# Antibody variants against Excinuclease ABC subunit C

Target, Excinuclease ABC subunit C from the PVC group: MKNGKFFYIYILQSELDASRFYIGLTDDLRRRMRNHNAGRVLHTAKWRPWRLKTYIAFSDRVRAVKFERYLKSASGRAFLKKRL

Starting antibody Fv, numbered sequentially along each chain (H: marks heavy, L: marks light, and target residues take no prefix): VH: QVQLVQSGAEVKKPGASVKVSCKAFGYTFTDHYMHWVRQAPGQGLEWVGWIDADDGRTNYAQKFQGRVTMTRDTSISTAYMELSRLRSDDTAVYYCARGATTNYGLDIWGQGTMVTVSS VL: DIQMTQSPSSVSASVGDRVTIACRASESVDFELNWYQQRPGKAPQLLIYAAYNLQSGVPSRFSGSGSGTDFTLTINSLQPEDFATYYCQQGYTKNFTFGGGTKLEIK

Backbone model:
């Protein structure tokens, strides 16, 4: 079923400093992971390499966007630490 | 009151250098990248480069490689951009702009510094 | 570097109109596309980040959409203070690039 498009909220954890996390949104998780670990992404290049800790696939782009905003809020960060 | 305050306008001759300063207020200076963006009269925005305020690492647009140097002084929360071997087409307003911590764009801009290069 | 192409280069519209500005990237930038407003004589201001998120203080008549290579800024119910030049900018790579700008003139 190629016509179903997913949008991925993903959480990276730095292998260099395990206290560091990055939250992102992409429609091509493998390409985005390669770019992070190749040092092509500004905010993650310094703390490479990164491992993929969690990802959540959404078929609804609007819901994916809202969830990314939530995870970047104070309550969302607390949820992330406890549940993800 | 998060703000960036830049040094005053400069008039330079071709071949000279200019150093523009950008002092940060109201936030932790070392938590953010500082970007420099220029705008020639009547033209669009042109990204010059960034400096990591924490460790001093830099990245410059290819057009400016070898002519631009970005530095910072964390003790006074100030970033600097120096452009050497000036030409008339370097005449522009030079802005500093703070990079958001999670790639949310350039969220705070300085007032701009006019640099005029004329013979 | 990723090339950013804006269209149109200028547009004239009346108060109350809906205006749409396009931005195209030469390769995918995922959702890492930002929009800036620059009023005459002023520094640019961040308007929309990550394609669709309004910066704090930005009126809800502004919206962004798109992903990958094709992005749109929409202004619903145009107001006189929206007279400005609008720029898109990709933050996907370490080397930021801006679009050429779109000048919005109010009739």
């Amino acid at each position: 079923m190629k016509n179903g498009k997913f949008f991925y909220i993903y959480i990276l954890q730095s292998e260099l400093d395990a206290s560091r996390f990055y939250i992102g949104l992409t429609d091509d998780l493998r390409r985005r992971m390669r770019n992070h670990n190749a040092g092509r992404v500004l905010h993650t290049a310094k703390w490479r390499p990164w491992r993929l800790k969690t990802y959540i696939a959404f078929s609804d782009r609007v819901r994916a966007v809202k969830f990314e905003r939530y995870l970047k809020s104070a309550s969302g960060r607390a949820f992330l630490k406890k549940r993800l | 009151q998060v703000q960036l305050v830049q040094s005053g306008a400069e008039v330079k001759k071709p071949g000279a250098s200019v150093k523009v300063s950008c002092k940060a207020f109201g936030y932790t200076f070392t938590d953010h990248y500082m970007h420099w963006v220029r705008q020639a009269p009547g033209q669009g925005l042109e990204w010059v480069g960034w400096i990591d305020a924490d460790d001093g690492r830099t990245n410059y647009a290819q057009k400016f490689q070898g002519r631009v140097t970005m530095t910072r002084d964390t003790s006074i929360s100030t970033a600097y951009m120096e452009l050497s071997r000036l030409r008339s087409d370097d005449t522009a307003v030079y802005y500093c702009a703070r990079g958001a911590t999670t790639n949310y764009g350039l969220d705070i801009w300085g007032q701009g510094t006019m640099v005029t290069v004329s013979s | 570097d990723i090339q950013m192409t804006q269209s149109p280069s200028s547009v004239s519209a009346s108060v109350g109109d809906r205006v749409t500005i396009a931005c195209r990237a030469s390769e995918s930038v995922d959702f890492e596309l930002n929009w800036y407003q620059q009023r005459p004589g002023k520094a640019p201001q961040l308007l929309i980040y990550a394609a669709y998120n309004l910066q704090s203080g930005v009126p809800s008549r502004f919206s962004g959409s798109g992903s990958g290579t094709d992005f749109t800024l929409t202004i619903n119910s145009l107001q006189p203070e929206d007279f400005a030049t609008y720029y898109c900018q990709q933050g996907y790579t370490k080397n930021f690039t801006f679009g050429g700008g779109t000048k919005l003139e109010i009739k």

All structures and binding outcomes here were predicted computationally, and none was measured in an assay.

## Y to R at position H:33 and Y to F at position L:92

This double mutant looked like a worse predicted binder than the starting design, which remained the baseline. H:Y33 had rested against L42 and H43 and hydrogen-bonded to the L42 backbone, while L:Y92 had met R32 and hydrogen-bonded to N35. The mutant could not be placed reliably on the target, and neither edit could be blamed alone.

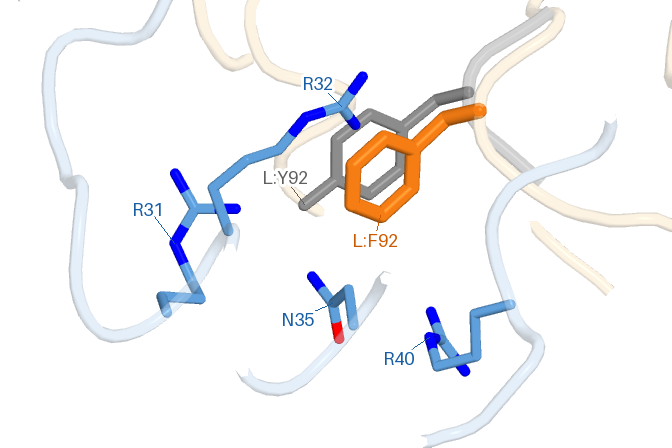
Y to F at position L:92 near R31, R32, N35 and R40, with the old side chain gray, the new orange and target residues blue. In every panel, a dashed line is a polar contact in that particular model; a bond that most other predictions lack is treated as absent in the text.

## T to V at position H:102

Changing T to V at position H:102 left the predicted grip about as it was. Threonine had only grazed H43 and K72. Valine, similar in size but nonpolar, lay against K72 and bonded to it through the binder's backbone, yet these contacts brought no clear advantage.

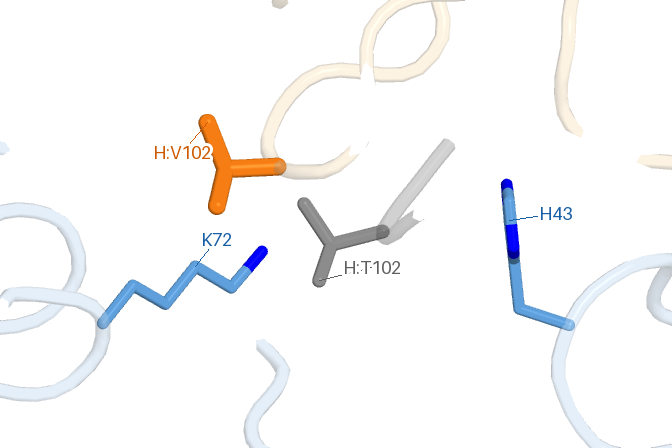
T to V at position H:102, beside H43 and K72.

## A to H at position H:100

The edit of A to H at position H:100 was predicted to be inconsequential. The backbone hydrogen bonds from H:A100 and H:N103 to H43 disappeared, and the new histidine found no lasting partner. The contacts did not explain why these losses were tolerated.

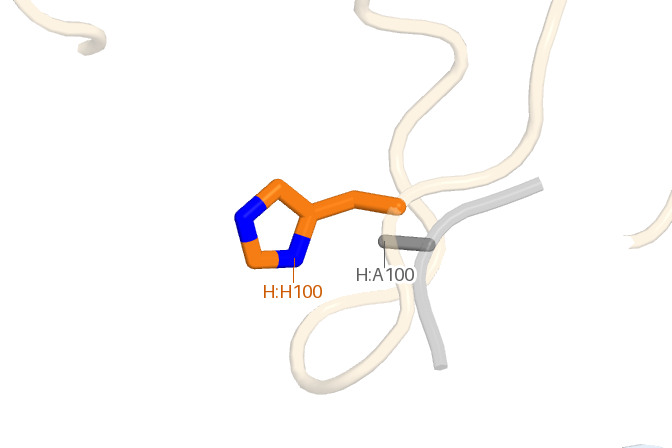
A to H at position H:100, with no target residue near enough to draw.

## T to W at position H:102

With T to W at position H:102, the modelled complex was likely tighter than the baseline's. Where threonine had skimmed H43 and K72, tryptophan settled against Y22, I23 and K72. Its broad ring probably covered surface that neither threonine nor valine could reach. This mutant became the baseline.

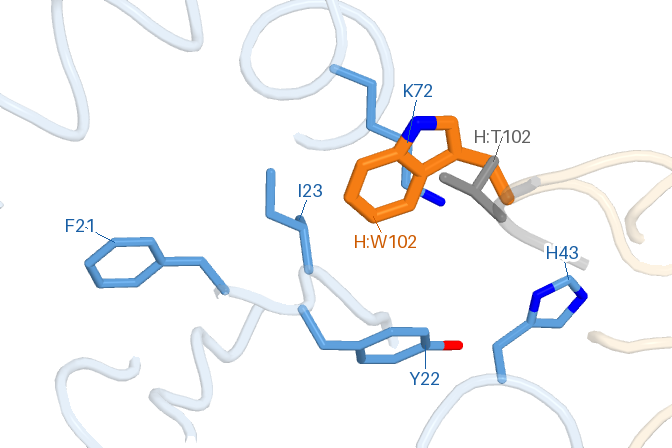
T to W at position H:102, among F21, Y22, I23, H43 and K72.

## Y to F at position H:33

Introducing Y to F at position H:33 greatly improved predicted binding. Removing the hydroxyl cost the hydrogen bond to the L42 backbone, but the ring now met H43 as well as L42. A wholly nonpolar ring may have seated better here, with no hydroxyl to strip of water.

Nearby, H:Y104 gained contact with V41. H:W102 traded its packing against Y22, I23 and K72 for contact with R77 and a backbone hydrogen bond to K72. The edit joined H:W102 in the baseline.

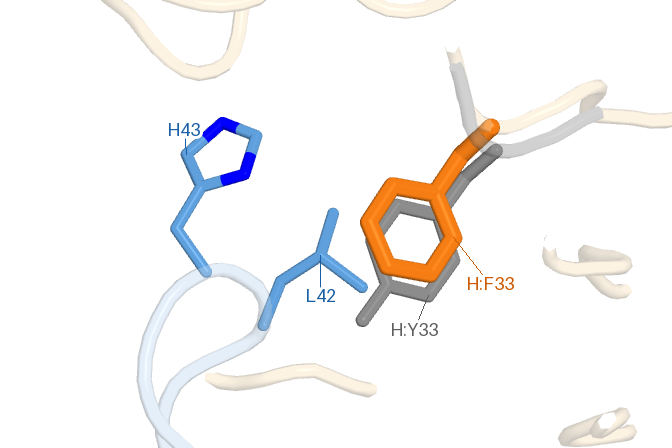
Y to F at position H:33, beside L42 and H43.

## Y to G at position H:104

The computed interface with Y to G at position H:104 was likely far worse than the baseline's. This CDR-H3 tyrosine had hydrogen-bonded to Y22 and spanned Y22, V41, L42 and H43. Glycine kept none of this, and H:A100 and H:N103 lost their backbone bonds to H43, although H:T101 gained one. The missing ring was the probable cause.

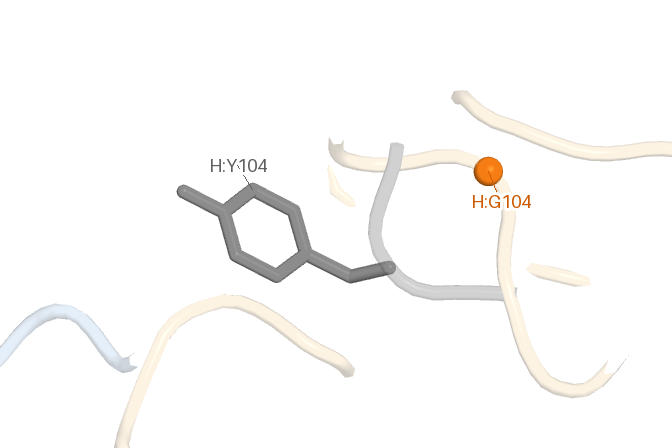
Y to G at position H:104, with the old binder overlaid on the new pose and no target residue within drawing range.

## Y to P at position H:104

The mutant with Y to P at position H:104 looked like a far worse binder in the prediction. Proline merely brushed H43, and both H:F33 and H:N103 lost their hold on that residue. Salt bridges gained from L:D30 and L:E32 to R32 apparently could not replace the tyrosine's contacts.

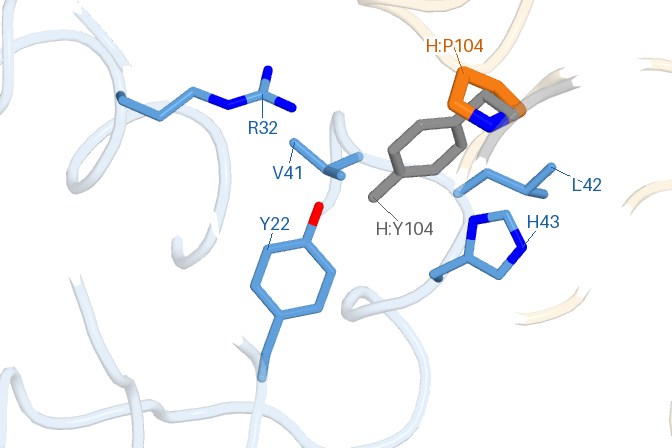
Y to P at position H:104, with Y22, R32, V41, L42 and H43.

## A to E at position H:100 and F to E at position L:31

Together, these edits loosened the predicted grip severely. H:A100 had made a backbone bond to H43, and L:F31 had nestled among F7, L25, T26 and R61. No dependable arrangement of the complex emerged. Placing a charge on the nonpolar F7 and L25 was plausibly costly, but neither glutamate was tested alone.

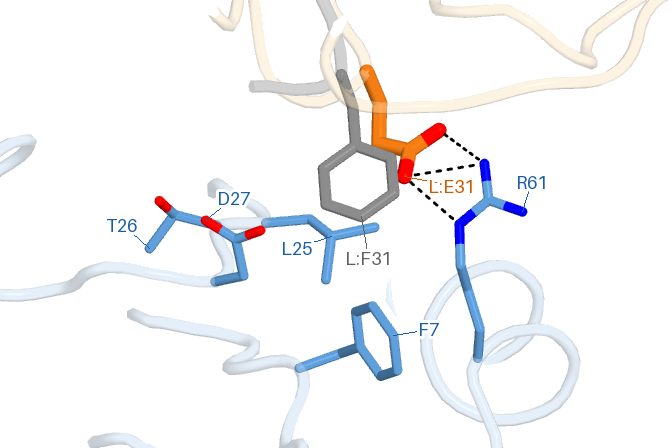
F to E at position L:31, with F7, L25, T26, D27 and R61.

## F to T at position L:96

The predicted verdict on F to T at position L:96 was strongly detrimental. The CDR-L3 phenylalanine had pressed against L42, whereas threonine made no persistent contact, and the backbone bonds from H:A100 and H:N103 to H43 vanished too. The small polar side chain probably left L42 poorly enclosed.

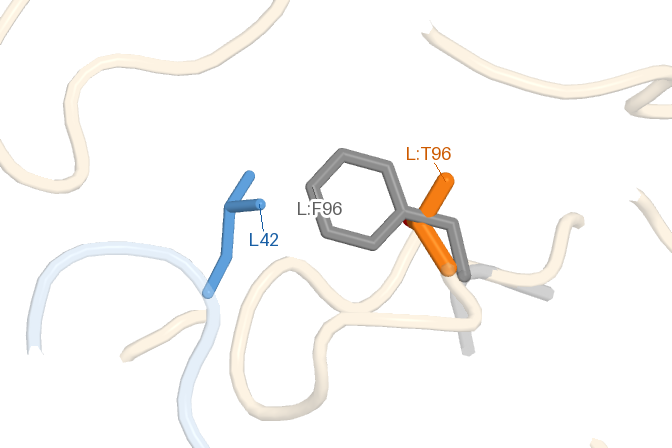
F to T at position L:96, beside L42.

## D to E at position H:52

The modelled complex bearing D to E at position H:52 was likely no different in strength from the baseline. Both acids sat just within reach of K46. The edit preserved the charge, and its extra length added no contact, so aspartate stayed.

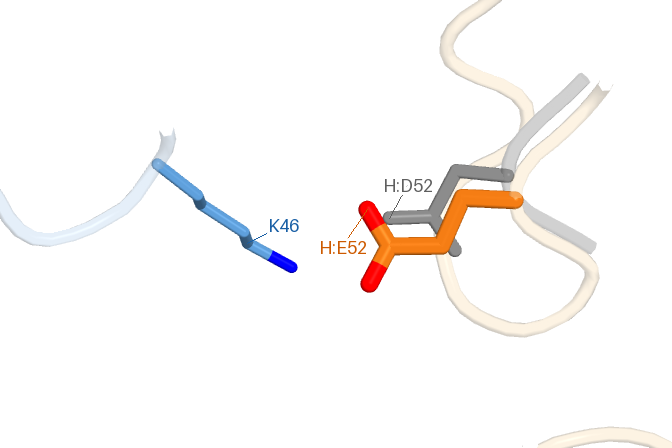
D to E at position H:52, beside K46.

## F to L at position H:33

When introduced, F to L at position H:33 sharply impaired predicted binding. Leucine still touched L42 but no longer H43. The H:A100 bond to H43 and the H:D54 salt bridge to K46 were also lost. Nonpolar character alone seemed insufficient without the reach and flat face of phenylalanine.

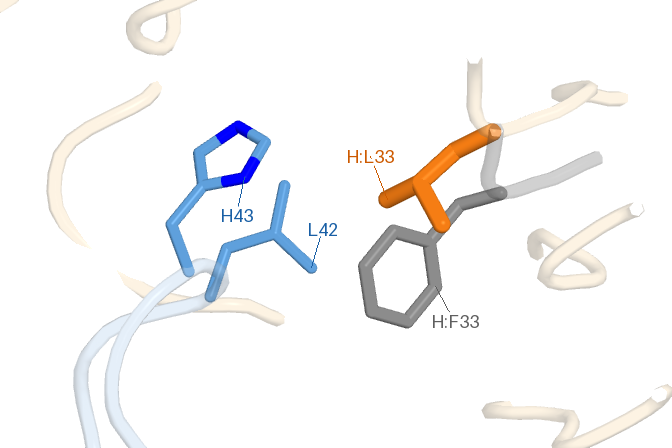
F to L at position H:33, beside L42 and H43.

## D to Y at position H:55

With D to Y at position H:55, the interface was expected to be far worse than the baseline's. Tyrosine lay against K46 but could not reproduce the aspartate's salt bridge, and neighboring H:D54 lost its bridge as well. This suggested that the lysine needed an opposite charge more than added contact surface.

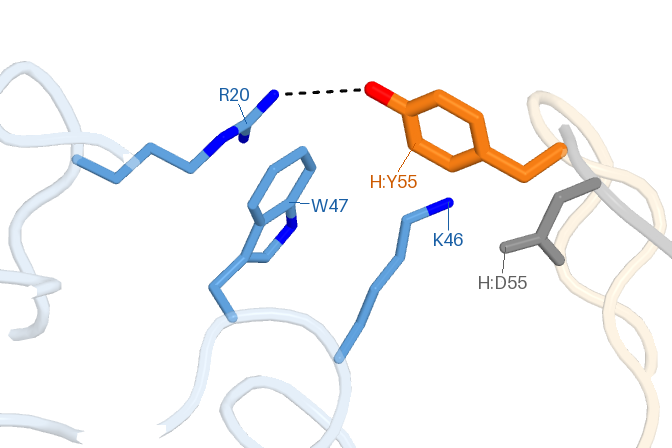
D to Y at position H:55, with R20, K46 and W47.

## Y to A at position H:104

The mutant with Y to A at position H:104 looked like a much weaker predicted binder. Alanine scarcely reached H43 and gave up Y22, V41 and L42. No contacts were lost elsewhere, which pointed to the tyrosine side chain itself, beyond any backbone effects of glycine or proline.

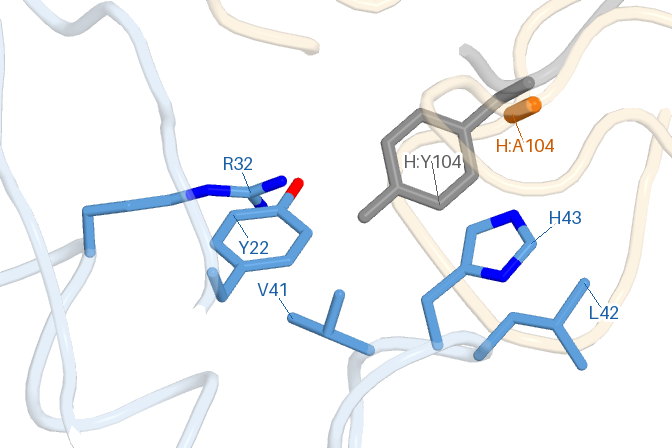
Y to A at position H:104, with Y22, R32, V41, L42 and H43.

## W to T at position H:102 and V to I at position L:29

This pair of edits tightened the predicted grip. The restored H:T102 kept the backbone bond to K72 but lost the tryptophan's contact with R77. Neither valine nor isoleucine at L:29 consistently touched the target. Elsewhere, L:F31 gained contact with V65, and framework residue L:S67 hydrogen-bonded to R61 as L:Y52 left it.

Isoleucine may have adjusted CDR-L1 from within, but the two edits' contributions could not be separated. Both entered the baseline, alongside H:F33.

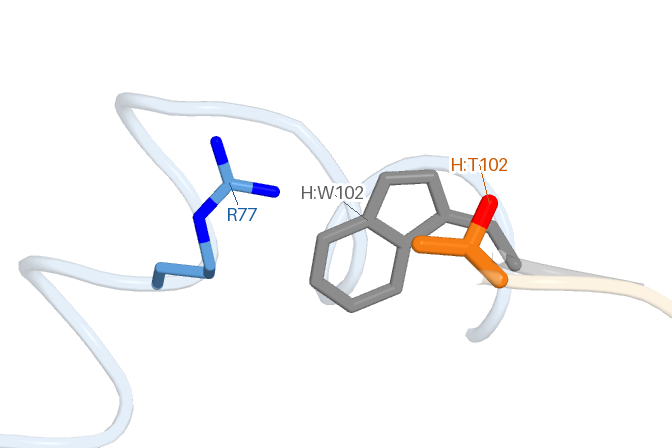
W to T at position H:102, beside R77.

## T to V at position L:93

The edit of T to V at position L:93 was computed to matter little, and was not retained. Both side chains only skirted R40, so exchanging a hydroxyl for a methyl group presumably changed little that the target could sense.

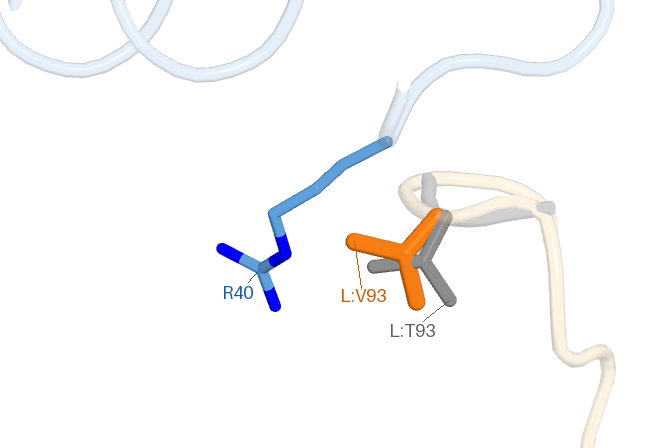
T to V at position L:93, beside R40.

## Y to L at position H:104

The complex with Y to L at position H:104 was predicted to be far looser than the baseline's. Leucine preserved contact with L42 and H43 but lost V41 and the hydrogen bond to Y22, while H:N103 released H43. Even a sizeable nonpolar residue seemed unable to stand in for tyrosine's ring and hydroxyl.

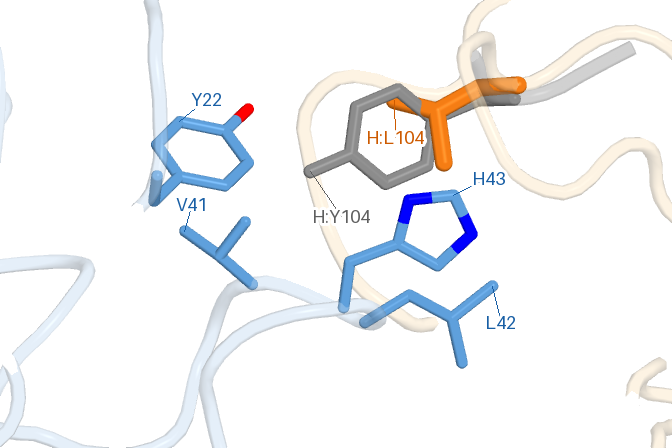
Y to L at position H:104, with Y22, V41, L42 and H43.

## D to V at position H:52

Introducing D to V at position H:52 badly impaired predicted binding. Aspartate had made only marginal contact with K46, and the mutant's placement was too uncertain to interpret. Since glutamate had been tolerated, the acid may have supported the shape of CDR-H2 or its attraction to K46.

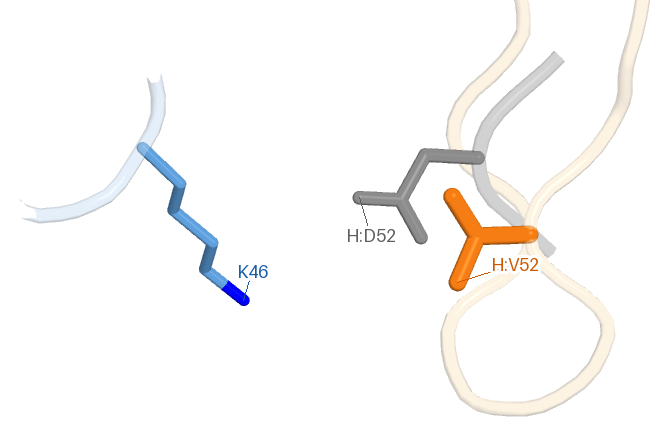
D to V at position H:52, beside K46.

## R to E at position H:57

The computed interface with R to E at position H:57 was likely worse than the baseline's. Arginine had lain along K46 despite their like charges, whereas glutamate hardly reached it. H:D52 gained a salt bridge to K46 as H:D54 lost one, so the extra acid seemed only to reshuffle the pairing while sacrificing packing.

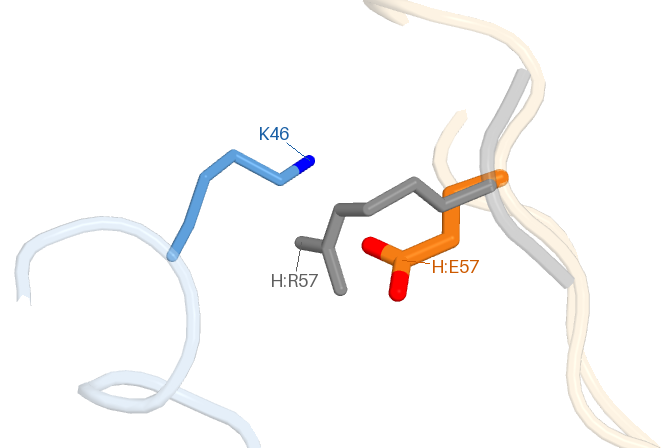
R to E at position H:57, beside K46.

## The design with Y to F at position H:33 and V to I at position L:29

The best design overall was the last baseline: VH: QVQLVQSGAEVKKPGASVKVSCKAFGYTFTDHFMHWVRQAPGQGLEWVGWIDADDGRTNYAQKFQGRVTMTRDTSISTAYMELSRLRSDDTAVYYCARGATTNYGLDIWGQGTMVTVSS VL: DIQMTQSPSSVSASVGDRVTIACRASESIDFELNWYQQRPGKAPQLLIYAAYNLQSGVPSRFSGSGSGTDFTLTINSLQPEDFATYYCQQGYTKNFTFGGGTKLEIK

It was predicted to bind far better than the start, with a confidently modelled interface. Because position H:102 had returned to threonine, only H:F33 and L:I29 distinguished it.

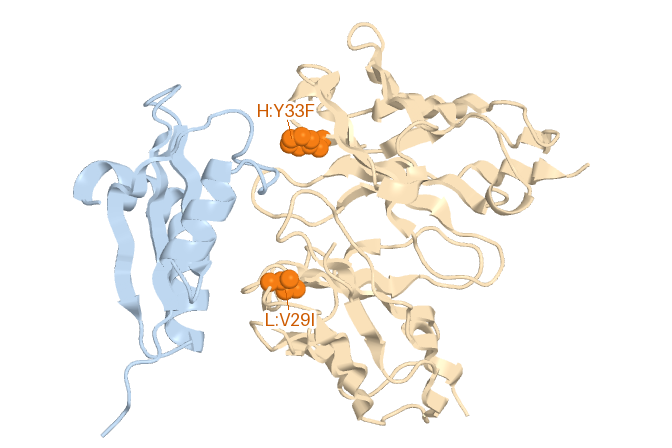
The final complex, with the target pale blue, the binder pale orange and side chains that differ from the start as orange spheres.

## What the target wanted from a binder

The predictions favored aromatic side chains around the target loop of V41, L42 and H43. Phenylalanine beat tyrosine and leucine at H:33, phenylalanine beat threonine at L:96, and H:Y104, which also bonded to Y22, far outperformed every replacement tried. Around K46, they favored an acid at H:52, the salt bridges of H:D54 and H:D55, and the packing of H:R57.

The best model also kept H:W50 against L42, L:F31 against F7 and L25, and L:Y92 against the helix bearing R32 and N35, although none was edited alone. L:I29 was favored in combination with H:T102, and positions H:102 and L:93 tolerated some variety.

The predictions argued against replacing the rings around L42 with smaller side chains, removing acids near K46, or assuming that one more opposite charge would strengthen the interface.